Designing a minibinder for a MaoC-like protein

The target is a MaoC-like domain-containing protein from Actinomycetes.

Target sequence: MRKFTSAAEVEAASGEHLGESAWRTITQQQVDLFADATDDHQWIHVDPERAVAGPFGATIAHGYLSLAMLAAFSAEIIAIEGVRMSINYGLDRVRFLTPVRVGARVRSSADLLTATPGDAGLRICVRHTVEIDGEAKPALVAESLALLFW

Starting binder: RLVDKEKNLKKLKSKSNVEEAYEFLKDAASDIIDKLFDYAAAGKNYDDEIKEALEFIDEVISYLKEKYGSKGSEGISRYRALKNHVKRVFKKR

Structure prediction before any mutation:
């Protein structure tokens, strides 16, 4: 975990690698819960018997499930002291590169792209590369935007 | 090719202000990242392509410093991070 004690310390780290989260196994139960939450029950996600004969050989996670996990990954990678409020400001570029089979292990490897002071706080952009254990290409690359206030 | 250095430098230099330059540079960096993993996965010798990408990144950083000074700082930071990322991926192969 990368720990920062001030906004100035975050600014000074602009352009640096932040580290990695722990590995997490993607489970069918997790995918089924996401399908229920989003009403996306396509057979490639929720029907293991059919998916075994399908293009991926197993069910796969929704791309948006993998993206949604960024919050959990970020919490394992970065800690910033004294932040009063952190606002999810959005995303810049997001690319889904490799399907994530149920049973696969994923983690984020993060880089701080920019840290820009504003009137009352700091805007940061973090590139998350969500790796799949044993795969050469990541599941996704996403640039997350946050506003930090002290 | 990870990036066409001459074509992309020409496009960068045609931008009217730092905001337009930065939007272009975000797209160009994302394109390099997209291709980086394809090249690393292929397992071939890409030394010339890596060299061109690193030269492009260095020239972008130099151009932003000279043209925009402190206003170019976000682009400079992003491209320093990109350089580190390119090196990290190809160091592992």
């Amino acid at each position: 975990m990368r720990k920062f004690t001030s906004a100035a310390e975050v600014e000074a780290a602009s352009g640096e690698h932040l580290g990695e989260s722990a590995w997490r196994t993607i489970t069918q139960q997790q995918v089924d819960l996401f399908a229920d939450a989003t009403d996306d029950h396509q057979w490639i996600h929720v029907d293991p018997e059919r998916a075994v004969a399908g293009p991926f050989g197993a069910t796969i996670a929704h791309g948006y499930l993998s993206l949604a996990m960024l919050a959990a990954f970020s919490a394992e990678i970065i800690a910033i002291e004294g932040v009063r409020m952190s606002i999810n400001y959005g995303l810049d570029r997001v690319r889904f590169l490799t399907p994530v089979r149920v049973g696969a292990r994923v983690r984020s490897s993060a880089d701080l792209l920019t840290a820009t002071p504003g009137d009352a706080g700091l805007r940061i952009c973090v590139r998350h590369t969500v790796e799949i254990d044993g795969e050469a290409k990541p599941a996704l690359v996403a640039e997350s935007l946050a506003l930090l206030f002290w | 090719r990870l990036v066409d250095k001459e074509k992309n430098l020409k496009k960068l230099k045609s931008k009217s202000n730092v905001e337009e330059a930065y939007e272009f540079l975000k797209d160009a960096a994302s394109d390099i990242i997209d291709k980086l993993f394809d090249y690393a996965a292929a397992g071939k010798n890409y030394d010339d392509e890596i060299k061109e990408a690193l030269e492009f990144i260095d020239e972008v950083i130099s151009y932003l410093k000279e043209k925009y000074g402190s206003k170019g700082s976000e682009g400079i930071s992003r491209y320093r991070a990109l350089k580190n990322h390119v090196k990290r991926v190809f160091k592992k192969r």

Every structure here is predicted, and every effect comes from comparing modelled interfaces rather than from measurement.

1. Problem: The starting binder is the first incumbent, the design to beat. What does K26Q+A81I, in its helices 2 and 4, do? Solution: Predicted affinity falls sharply, and the model cannot place the candidate reliably. Binder K26 gives up a salt bridge to target D92, while the small A81, which rests against target G15 and L113, gains a bulky branch. Lost charge or crowding could be responsible.

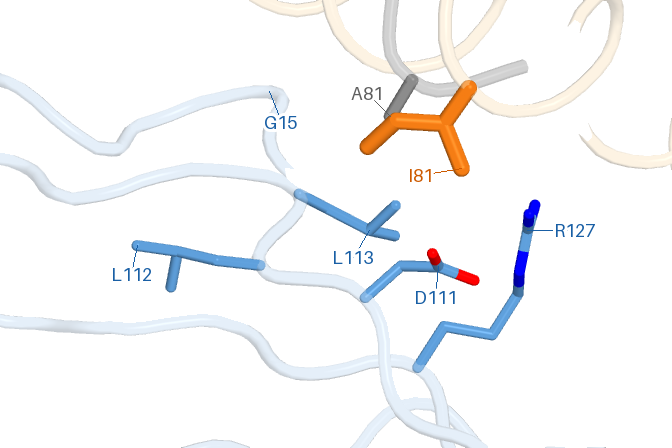
A81I beside target G15, L113 and R127, with the old side chain gray, the new one orange and target residues blue. Here and below, any dashes link polar atoms that lie close in one sampled model; a bond that most other predictions lack is treated as absent in the text.

2. Problem: What follows from reversing a charge in helix 2 with D38R? Solution: Predicted binding is essentially unchanged, so the incumbent stays. D38 pairs with K137 in a target loop, which arginine only grazes. New contacts elsewhere, including a salt bridge from binder D31 to target R95, may compensate.

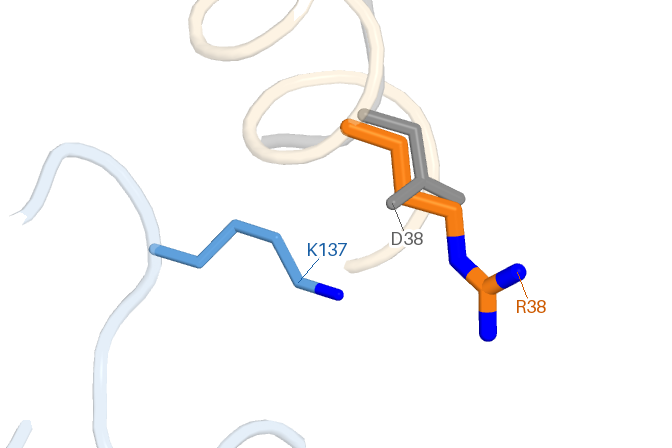
D38R beside target K137.

3. Problem: How does helix 4 respond to E74K+S77G? Solution: The pair is predicted to be severely damaging, leaving no dependable binding arrangement. E74 lies against target T114 and T116, hydrogen-bonds to T116 and pairs with R123, which lysine would be expected to repel. Glycine removes the hydroxyl that bonds to target S14 and the backbone of G15 and L113. Either change could be costly.

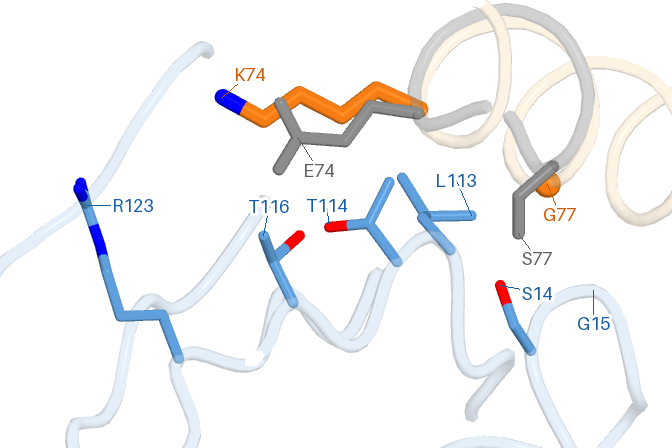
E74K+S77G among target S14, G15, L113, T114, T116 and R123.

4. Problem: What about a hydrophobic side chain at position 38, with D38I? Solution: This candidate is predicted to bind much more weakly. Isoleucine makes no lasting contact to replace the bridge to target K137, and binder S77 loses its hydrogen bond to target G15. Since arginine is tolerated, the position may need polarity more than negative charge.

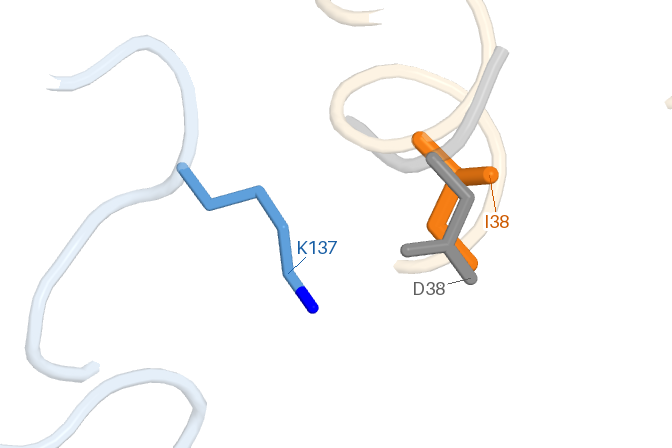
D38I beside target K137.

5. Problem: Does lengthening an acid in helix 2, with D34E, matter? Solution: The change is expected to enhance affinity, and the candidate becomes the incumbent. Glutamate keeps the salt bridge to target R95 and reaches L97. Binder E23 also gains a backbone hydrogen bond with target R93, and D31 a bridge to R95, so the helix may sit better as a whole.

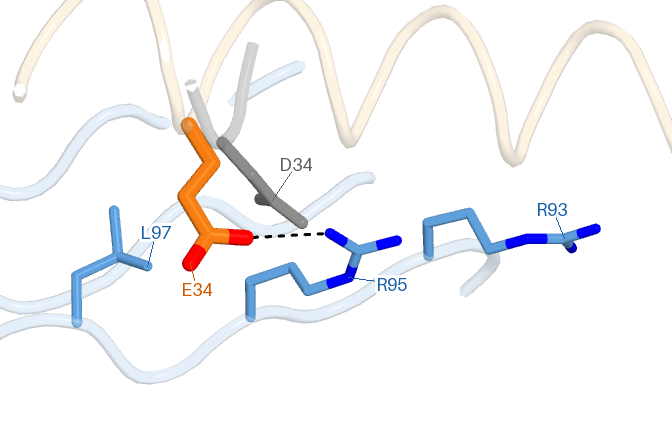
D34E near target R93, R95 and L97.

6. Problem: What happens with E34D+A40K, which restores the aspartate and adds a lysine along the same helix? Solution: Binding is predicted to improve again, making this the incumbent. D34 holds target R95 and L97 just as glutamate does. A40 has no regular partner, and K40 merely brushes target A136. A40K is now the only difference from the start, so it appears helpful, though its contacts do not explain why.

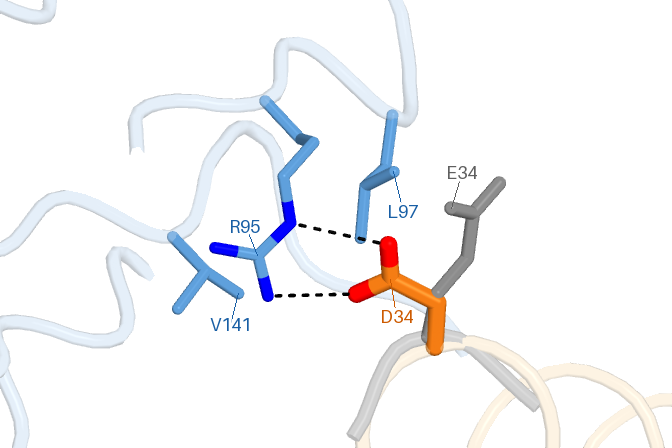
E34D near target R95, L97 and V141.

7. Problem: Can an aromatic ring stand in for arginine in helix 4, as in R88Y? Solution: The model finds this candidate far less likely to bind. R88 lies against target H17 and forms a salt bridge with D111, and tyrosine keeps neither contact. The site seems to call for a long, positive side chain.

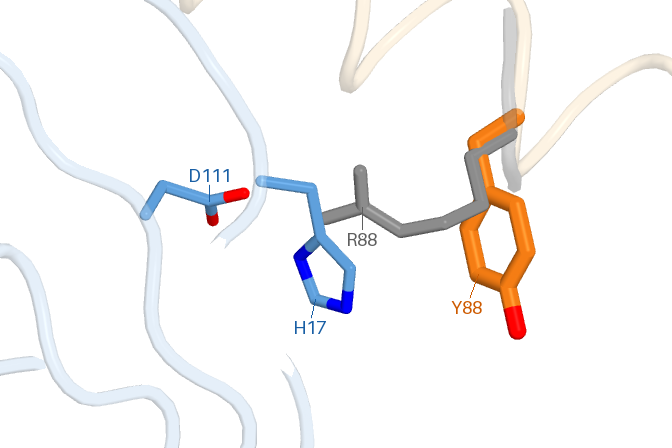
R88Y near target H17 and D111.

8. Problem: What is the effect of a shorter, neutral side chain at position 74, with E74N? Solution: A large drop in affinity is expected. Asparagine still touches target T114 and hydrogen-bonds to T116, but it loses the packing against T116, and binder E23 loses its backbone bond with target R93. Glutamate's reach probably matters. So may its charge near target R123, although this incumbent shows no salt bridge there.

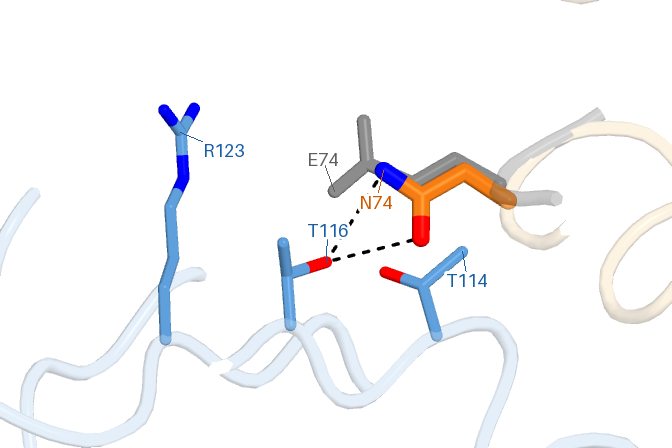
E74N near target T114, T116 and R123.

9. Problem: How does D38Y+N84L, one change in each contacting helix, compare? Solution: It is predicted to impair binding. Tyrosine leans on target K137 in place of the salt bridge, while leucine cannot make the hydrogen bond from N84 to the backbone of target G15. Two polar interactions vanish together, and their costs cannot be separated.

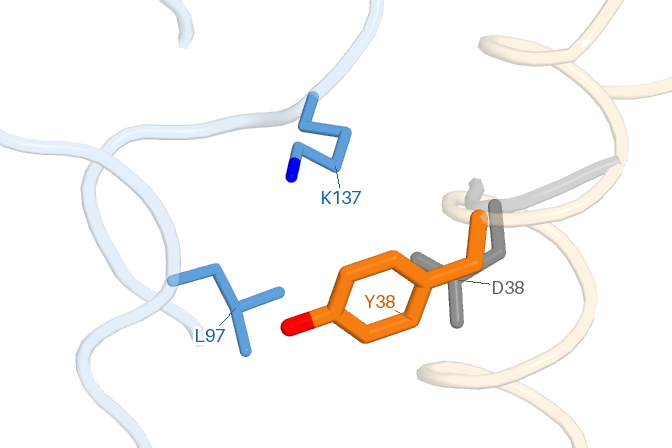
D38Y near target L97 and K137.

10. Problem: What does D34E+E74M do to the incumbent? Solution: By the model, binding becomes far less likely, with no trustworthy placement on the target. Methionine has roughly glutamate's length but lacks the carboxylate that bonds to target T116. D34E is favorable in candidate 5, where it retains the bridge to target R95, so suspicion falls mainly on E74M.

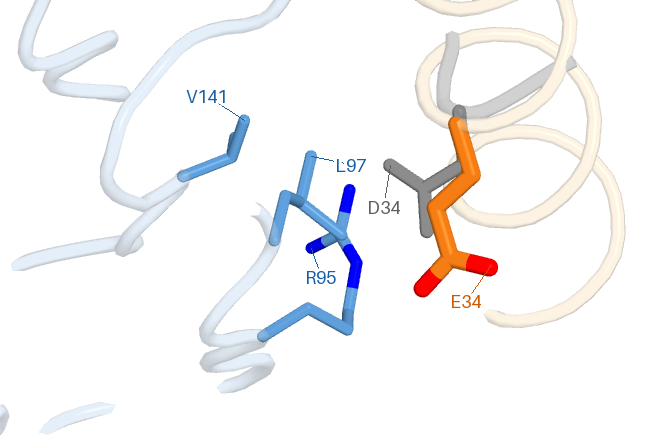
D34E near target R95, L97 and V141, with the candidate overlaid on the incumbent's pose.

11. Problem: What if two acids are neutralized, with E23Q+E74A? Solution: Predicted binding is much weaker, and the model settles on no convincing complex. Glutamine cannot keep the salt bridge from E23 to target R93, and alanine removes most of the side chain that meets target T114 and T116. Given candidate 8, the change at position 74 could be enough by itself.

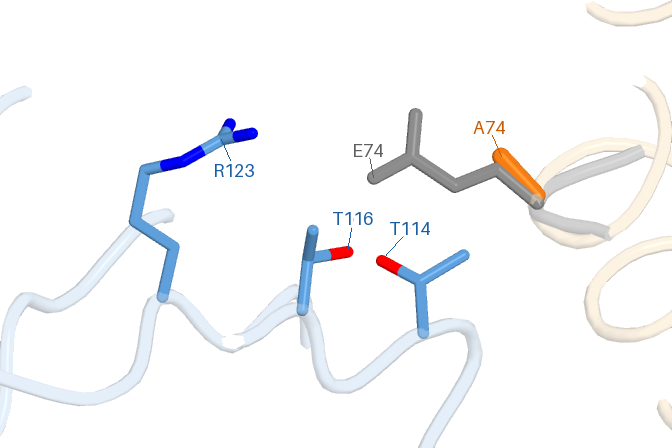
E74A near target T114, T116 and R123, with the candidate overlaid on the incumbent's pose.

12. Problem: Can an arginine move from helix 4 to helix 2, through S30R+R78N? Solution: The move is expected to reduce affinity greatly. R30 takes over the salt bridges that R78 makes to target D92 and E143, but it gives up serine's hydrogen bond to target R95 and sits near the like-charged R93. N78 has only a backbone bond with target L113. The binder shifts, and E23 loses its hold on R93. Reaching the same partners from another position apparently costs the surrounding fit.

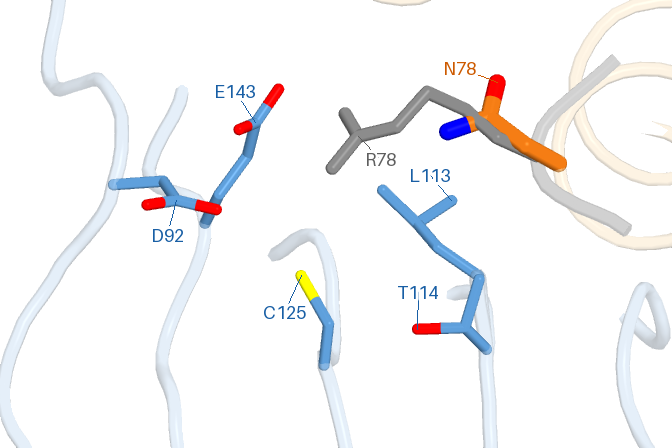
R78N near target D92, L113 and E143.

13. Problem: What comes of moving aromatic bulk one turn along helix 2, with F37M+A41Y? Solution: The result is predicted to be highly damaging. F37 touches both T129 on a target strand and P138 in a loop, whereas methionine keeps only P138. Y41 adds target A136 to alanine's contact with K137, and binder R88 gains a hydrogen bond to target H17. These gains may not offset the lost ring, or tyrosine may fit poorly at 41.

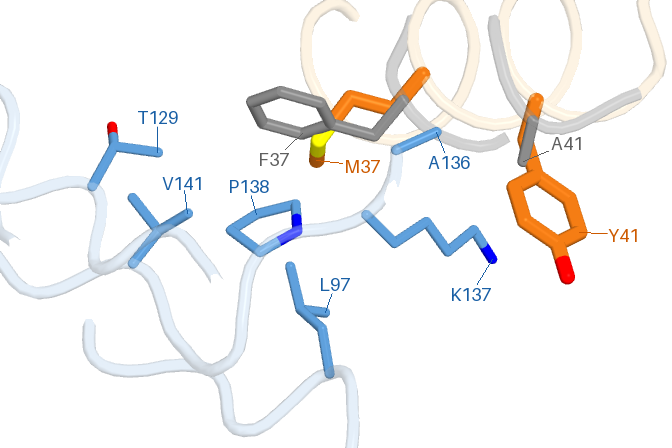
F37M+A41Y near target T129, A136, K137 and P138.

14. Problem: How do two tyrosines, F37Y+H85Y, fare? Solution: This candidate is predicted to bind more tightly and takes over as incumbent. Y37 lies against target K137 and P138, leaving T129. Where H85 only skims target D111 and R127, Y85 packs against R127 and hydrogen-bonds to T129. Binder R88 also gains a bond to target H17. Tyrosine offers a flat face for long basic side chains along with a hydroxyl, though neither change can be credited alone.

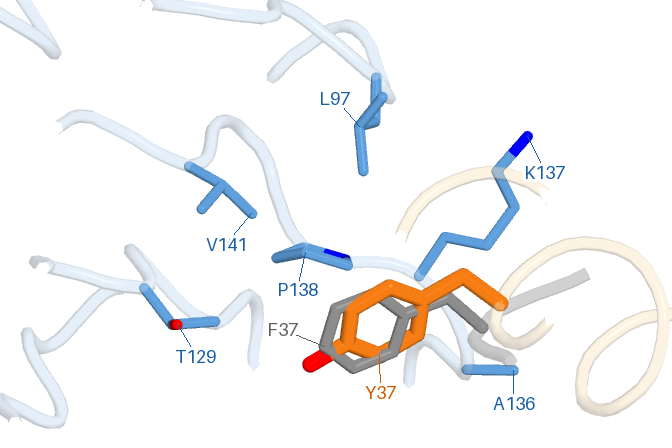
F37Y near target T129, K137 and P138.

15. Problem: What does D31Y+Y85I do, with one change in each helix? Solution: Affinity is expected to decline. Y31 abandons the salt bridge to target R95 and finds no stable partner, although binder S30 picks up a hydrogen bond to R95. I85 touches target D111 and R127 but has no hydroxyl for T129. This candidate alone cannot tell us which loss matters.

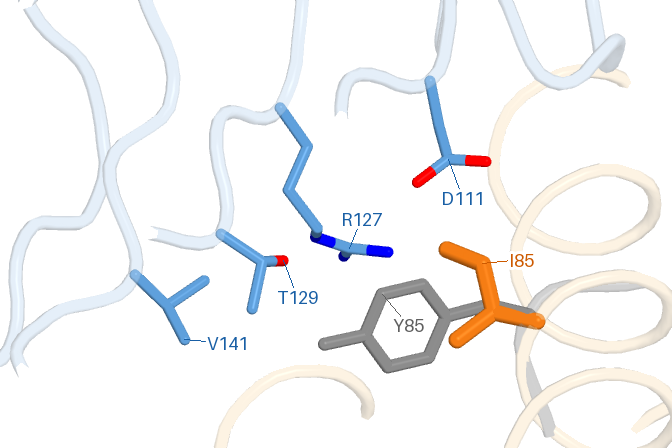
Y85I near target D111, R127 and T129.

16. Problem: What if D31Y is paired differently, in E23F+D31Y? Solution: The pair is predicted to be tolerated, with no clear gain, and the incumbent remains. Salt bridges to target R93 and R95 both go, but F23 keeps the backbone hydrogen bond with R93. Binder S30 bonds to R95, and D34 gains contact with target L97. These two acids look dispensable, which points to Y85I as the likelier cause of the previous decline.

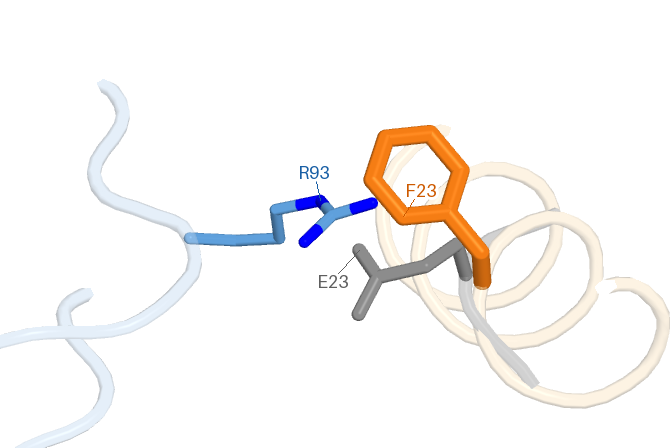
E23F beside target R93.

17. Problem: Does shortening the acid with E23D make a difference? Solution: Predicted affinity holds level, so the change is not adopted. Aspartate preserves both the salt bridge and the backbone hydrogen bond with target R93. A backbone interaction need not depend on the side chain, which may be why this position also accepts phenylalanine.

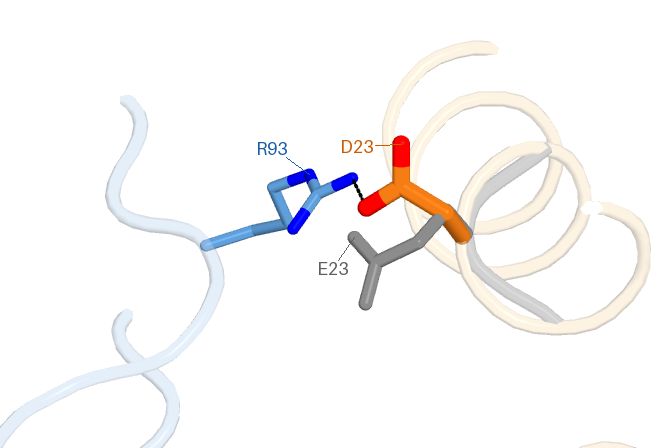
E23D beside target R93.

18. Problem: What happens when helix 2 loses two rings through Y22P+Y37M? Solution: The candidate is predicted to bind more weakly. Y22 makes only slight contact with target T114, and proline makes no steady contact. M37 still meets target K137 and P138, yet binder D31 loses its bridge to target R95. Proline may distort the helix, or methionine may fill the site less well than a ring.

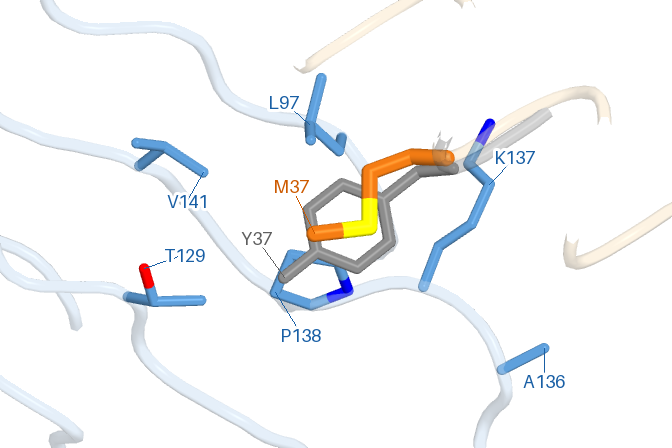
Y37M near target T129, K137 and P138.

The best design overall is candidate 14, which carries F37Y+A40K+H85Y. It is predicted to bind far more tightly than the starting binder, and the model is confident of its interface.

Final binder: RLVDKEKNLKKLKSKSNVEEAYEFLKDAASDIIDKLYDYKAAGKNYDDEIKEALEFIDEVISYLKEKYGSKGSEGISRYRALKNYVKRVFKKR

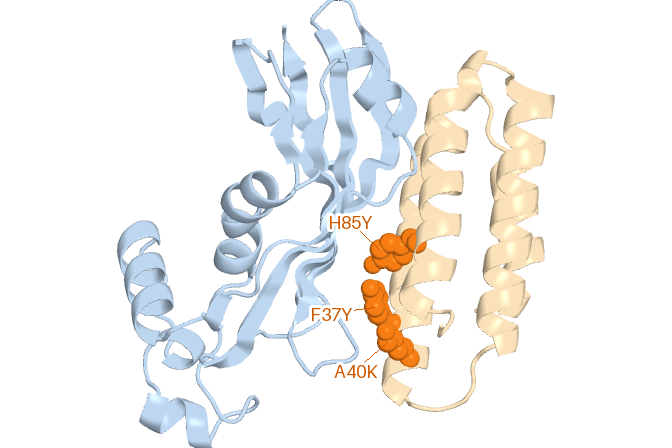
The final complex, with the target pale blue, the binder pale orange and side chains that differ from the start as orange spheres.

What does this target want? The predictions favor two helices laid across its strands and neighboring loops. On binder helix 4, the clearest preferences are glutamate at 74, facing target T114, T116 and R123, and arginine at 88, facing H17 and D111. Evidence from paired changes also supports R78 for target D92 and E143, and tyrosine at 85 for R127 and T129. Small or polar residues at 77, 81 and 84 lie close to target G15 or L113 and seem worth keeping.

On binder helix 2, the predictions favor an acid at 34 for target R95, an aromatic ring at 37 for P138, and a charged residue at 38 near K137. Lysine at 40 appears useful for unclear reasons. K26 and D27 pair with target D92 and R93, though neither is tested alone, while positions 23 and 31 are more forgiving.

The model argues against replacing E74 or R88, placing isoleucine at 38, or moving the arginine from 78 to 30. Methionine at 37 and proline at 22 are also doubtful choices, although each appears only alongside another change.